Scientist: The target is a B12-binding domain-containing protein from Bacillaceae: MNPVEEMSQLFIDGELGLSWSLLNSLLETDTTSTEVYGFLSDTMDNVLELWEMNRATVADEYVAAAVCKSMIATYYYQKVEKIHTHSNLSLPAAVKPRVMLLSMRNEDHAVGSIMTSFLFREFGWEACCIESNVTIDYICQYAERWKPDVIAFTTSLVSNIPAVIEYVSQLQNLTFSPTVMLGGKQTSDFDVDYYCPPNTVVIQNIVQLKSWLQNTNSRTERHGNAINRK

The starting nanobody, numbered sequentially along its chain, is: EVQLVESGGGLVQPGGSLTLSCAASGFTFSDYVMAWYRQAPGKKRELVAGIDVKGNTFYADSVKGRFTISRDNAKNSVYLQMNSLRAEDTAVYYCAAYRLRKGSSGIRSYWGQGTLVTVSS

Colleague: Every structure and binding outcome here is computed rather than measured.

Scientist: The first trial is F58->M + R99->L, in the nanobody's CDR2 and CDR3. What happens?

Colleague: The pair is predicted to destabilize the complex greatly. Originally, F58 lies against the target's helical L18, S21, L22 and S25, while R99 forms a salt bridge with target E28. The variant has no reliable pose, perhaps because it loses both a flat ring and a charge. The starting design remains our template, the best so far.

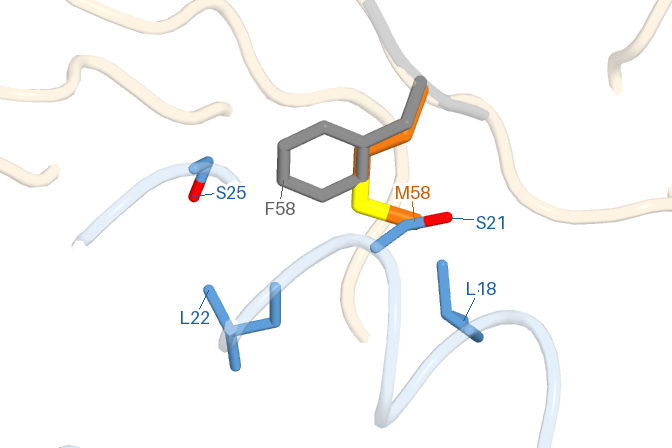
F58->M overlaid on the template's pose, with the old side chain gray, the new one orange, and target L18, S21, L22 and S25 blue. These views use one predicted model apiece and draw its polar contacts as dashes; the text counts only contacts that most of the models share.

Scientist: What about F58->I + R99->H at the same positions?

Colleague: Again a large destabilization is predicted, with no dependable placement. Branched isoleucine may fit the helix less well than phenylalanine, and mostly neutral histidine is a poor substitute for arginine's charge.

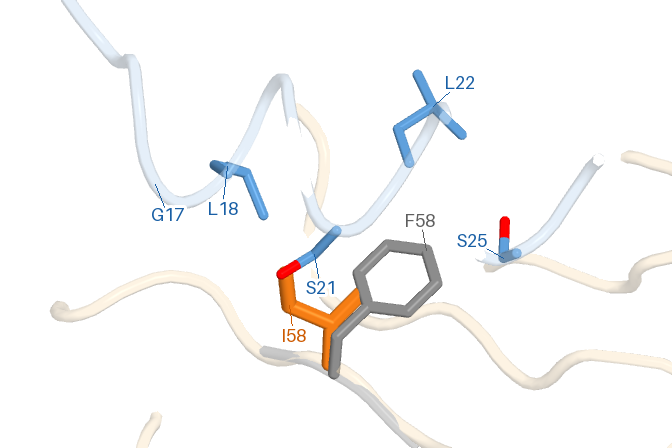
F58->I overlaid near target L18, S21, L22 and S25.

Scientist: Next comes V53->I in CDR2 + S109->D in CDR3.

Colleague: These are predicted to destabilize the complex severely, leaving its geometry uncertain. In the template, V53 has no consistent partner and S109 rests on target P3. A charge beside that nonpolar ring may be costly, though this trial cannot separate the mutations.

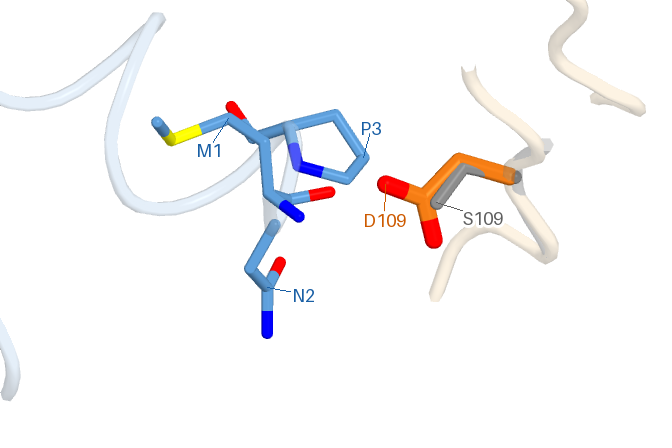
S109->D overlaid near target M1, N2 and P3.

Scientist: How does R101->P + G106->E fare, both in CDR3?

Colleague: The modelled complex is much less stable, with no trustworthy pose. R101 only grazes target E35 and G106 has no regular contact, so the contacts don't explain it. Adding proline and removing glycine could restrict the loop's shape.

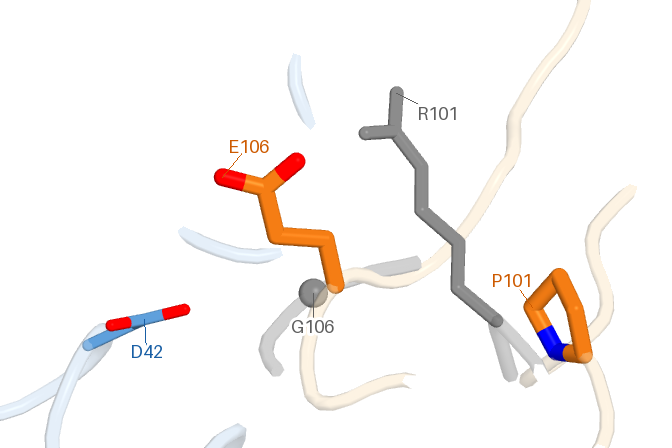
R101->P + G106->E overlaid, with target D42 drawn.

Scientist: And the CDR3 neighbors, R99->Y + L100->G?

Colleague: They are expected to destabilize the complex sharply. The template's L100 nestles against target L26 and F39, and glycine has no side chain to cover that hydrophobic patch. Tyrosine also cannot reproduce the salt bridge to target E28. Either could explain why no clear pose emerges.

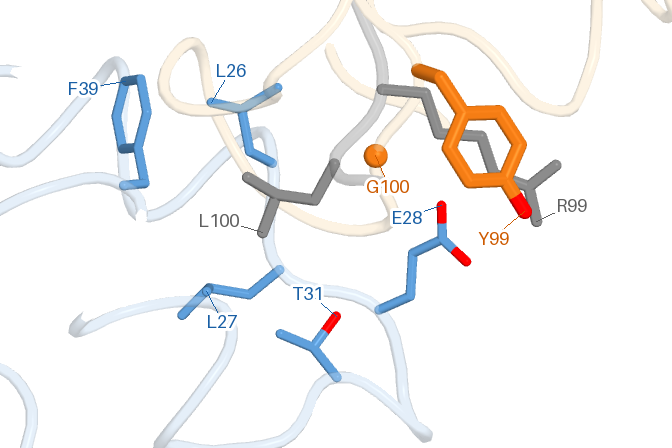
R99->Y + L100->G overlaid near target L26, E28, T31 and F39.

Scientist: What does D31->F in CDR1 + Y98->E in CDR3 do?

Colleague: Strong destabilization is predicted, and the nanobody cannot be placed reliably. Its D31 merely brushes target E28, but Y98 sits against target P3, L22 and L26. Putting a carboxylate among those nonpolar residues is a plausible cause.

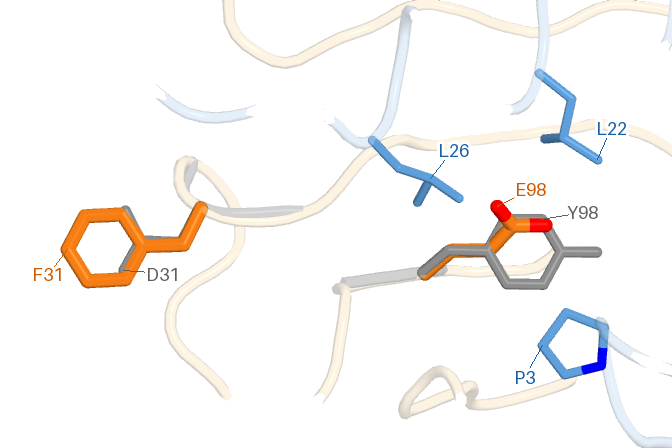
D31->F + Y98->E overlaid, with target P3, L22 and L26 drawn.

Scientist: Then there is D31->R + S104->H, in CDR1 and CDR3.

Colleague: Predicted stability is essentially unchanged, so the template stays. Before and after, position 31 only skims target E28 and position 104 only skims target E35. The new arginine gains no salt bridge despite the acid nearby. Binder Y98 loses its contact with target L26, at no evident net cost.

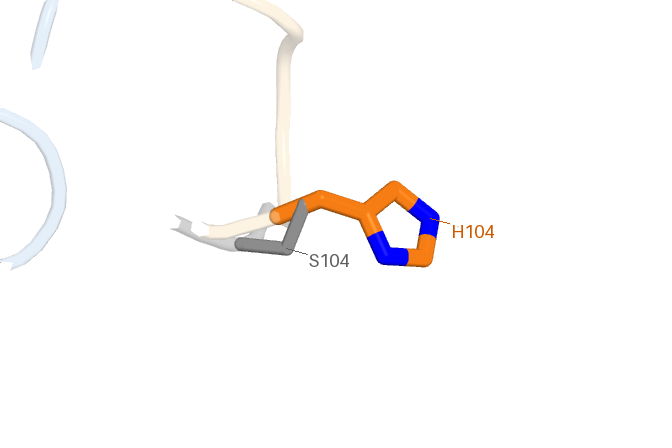
S104->H, with no target residue close enough to draw.

Scientist: What about Y59->F in CDR2 + S109->G in CDR3?

Colleague: This pair is predicted to stabilize the complex greatly, and both mutations enter the template. Position 59 stays at the fringe of target L18, while G109 has less contact with target P3 than serine does. Elsewhere, framework K44 gains a salt bridge to target D13, although binder Y98 leaves target L26 and binder S105 loses its hydrogen bond to target D42. Glycine may let CDR3 settle more comfortably, which would fit the poor result with the larger aspartate, but neither mutation is tested alone.

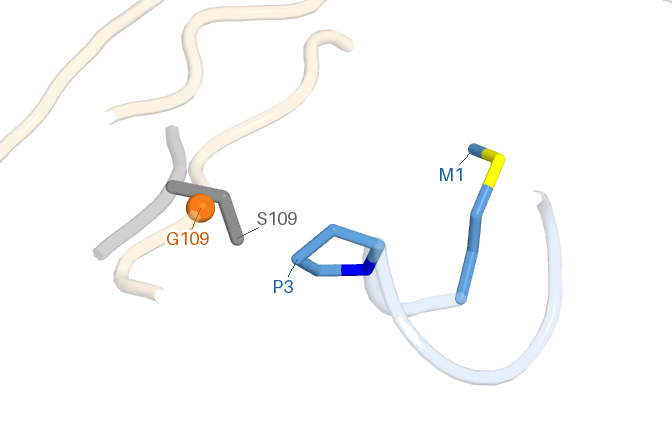
S109->G beside target M1 and P3.

Scientist: On that template, how does R99->Y + R101->P do in CDR3?

Colleague: It is predicted to destabilize the complex heavily, with no convincing pose. It removes the arginine paired with target E28 and another near target E35. Losing positive charge beside these acids may matter, as may stiffening the loop.

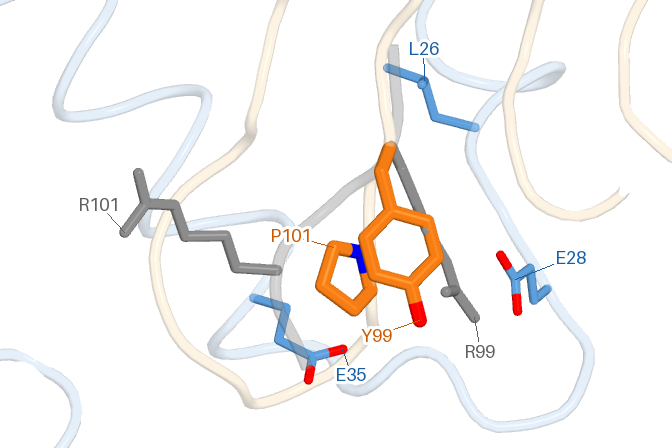
R99->Y + R101->P overlaid near target L26, E28 and E35.

Scientist: Next comes V53->K in CDR2 + L100->W in CDR3.

Colleague: The prediction is a more stable complex, and this becomes the template. Where leucine reaches target L26 and F39, W100 also reaches L23, T31, E35 and V36, suggesting that its broad ring fills the site more fully. K53 forms a salt bridge with target E28, where valine has no lasting contact, and binder R99 and K102 give up their bridges to that acid. Binder S104 gains a backbone hydrogen bond to target E35, and S105 regains its bond to target D42. Both mutations add contacts, so neither can take sole credit.

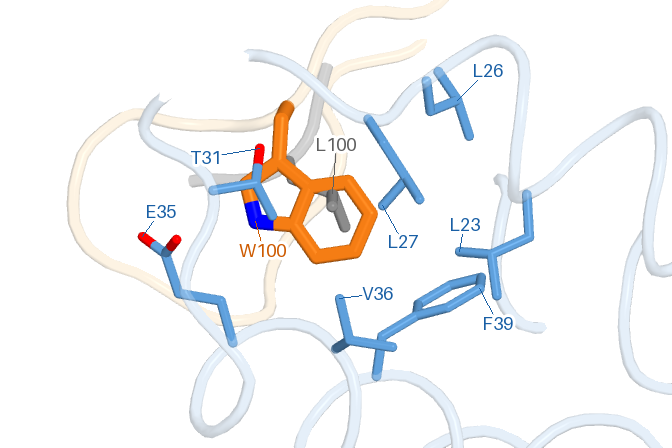
L100->W among target L23, L26, T31, E35, V36 and F39.

Scientist: What follows from D52->N in CDR2 + K102->S in CDR3?

Colleague: A steep loss of stability is predicted, without a settled pose. In the template, D52 lies against target S25 and K102 hardly reaches target E35. Each mutation removes a charge, but these modest contacts don't account for so large an effect.

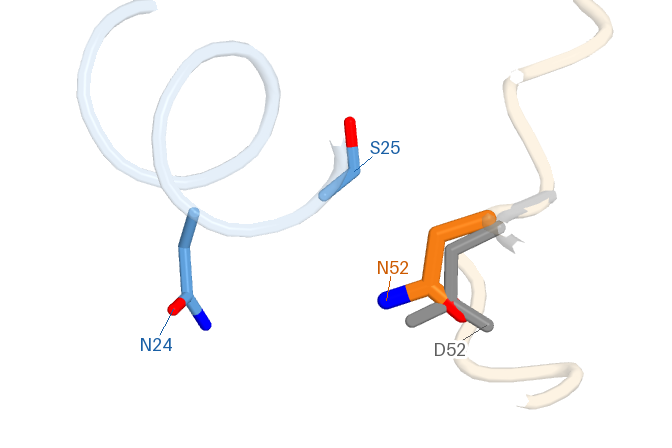
D52->N overlaid near target N24 and S25.

Scientist: And F59->I in CDR2 + I107->Y in CDR3?

Colleague: Together they are predicted to destabilize the complex greatly. Y107 touches the same target residues as isoleucine, namely P3, L26 and F39, so its extra bulk finds no new partner. I59 loses a faint contact with target L18, binder F58 also parts from L18, and framework R45 loses a salt bridge to target E6. These scattered losses suggest that the nanobody shifts on the target.

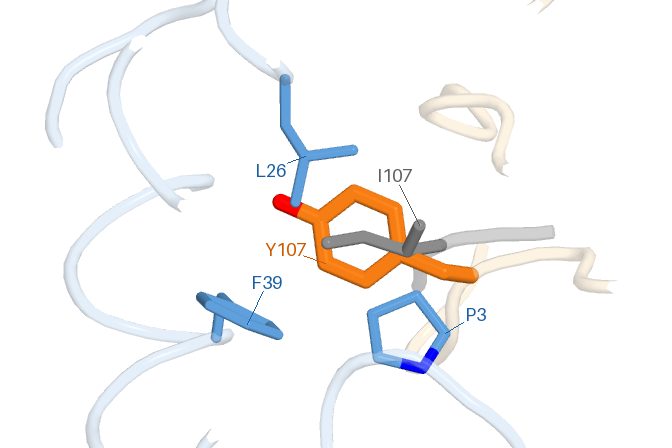
I107->Y beside target P3, L26 and F39.

Scientist: How about V33->G in CDR1 + K102->E in CDR3?

Colleague: Computed stability falls a long way, and the binding arrangement is unresolved. Glycine removes the side chain that V33 sets against target S25 and L26. Glutamate at 102 might also be repelled by target E35.

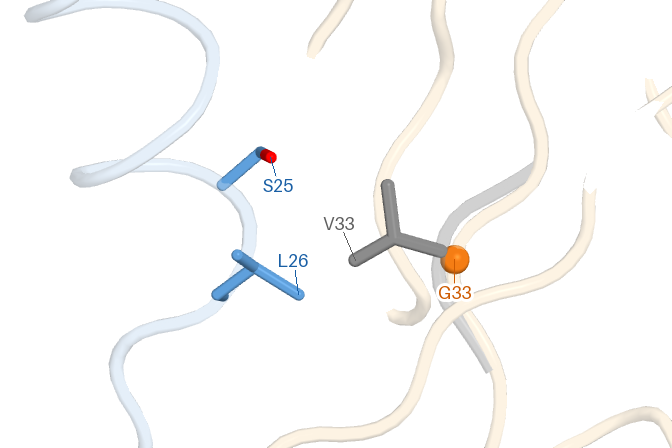
V33->G overlaid near target S25 and L26.

Scientist: What happens with F58->P in CDR2 + I107->G in CDR3?

Colleague: Major destabilization is expected, with no credible pose. The mutations remove both the ring covering the target helix around L18 and L22 and the side chain meeting target P3, L26 and F39. Lost hydrophobic packing is a likely reason, and proline could also distort the backbone.

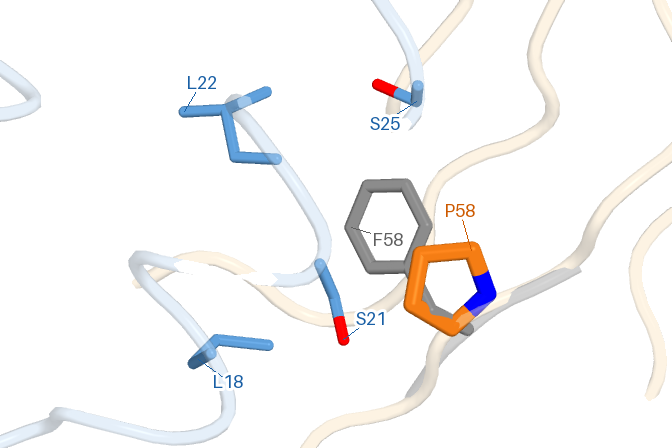
F58->P overlaid near target L18, S21, L22 and S25.

Scientist: And F58->W in CDR2 + S105->I in CDR3?

Colleague: This is predicted to destabilize the complex, so it isn't kept. W58 retains target S21, L22 and S25 but loses L18, which binder A60 now contacts. The template's S105 lies against target E35 and G38 and hydrogen-bonds to D42, whereas isoleucine, lacking a hydroxyl, only grazes D42. The backbone bonds from binder G103 and S104 to target E35 also disappear, so the bulkier residue may displace the loop.

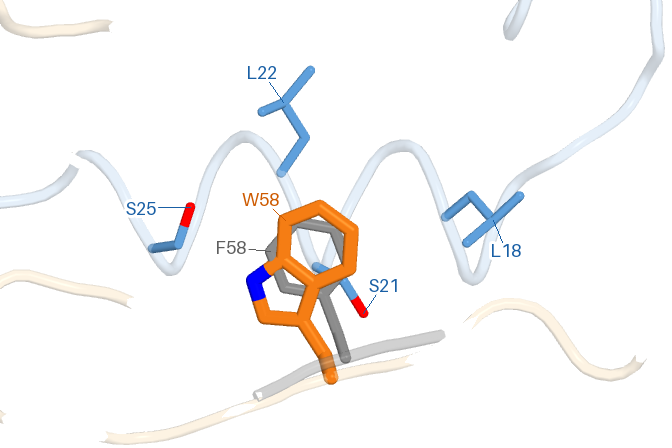
F58->W beside target L18, S21, L22 and S25.

Scientist: Which design is best overall?

Colleague: The one carrying V53->K + Y59->F + L100->W + S109->G has a confidently modelled interface and is predicted to form a far more stable complex than the start: EVQLVESGGGLVQPGGSLTLSCAASGFTFSDYVMAWYRQAPGKKRELVAGIDKKGNTFFADSVKGRFTISRDNAKNSVYLQMNSLRAEDTAVYYCAAYRWRKGSSGIRGYWGQGTLVTVSS

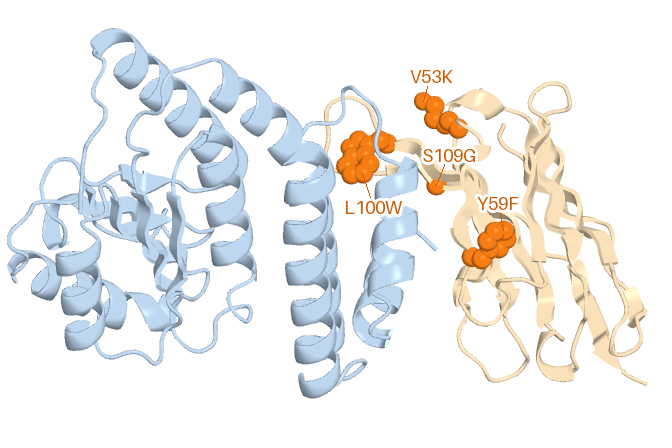
The whole final complex, with the target pale blue, the binder pale orange and the side chains that differ from the start as orange spheres.

Scientist: So what does this target want from a binder?

Colleague: The predictions favor hydrophobic coverage of its helices. On the binder, that means a large aromatic at 100 against target L23, L26, V36 and F39, phenylalanine at 58 along L18 and L22, and isoleucine at 107 against P3, L26 and F39. Binder V33, Y98 and framework L47 extend that surface.

Around it, they favor partners for the target's acids: binder K53 for E28, R45 for E6, a small hydroxyl side chain at 105 for D42, and the backbone of 103 and 104 for E35. They also favor keeping binder D52, and G109 together with F59.

They disfavor trimming the binder's packing residues to glycine, replacing F58, enlarging 105 or 107, and putting acids or proline at the CDR3 positions tried. Since every trial pairs two mutations, each single-position preference remains an inference.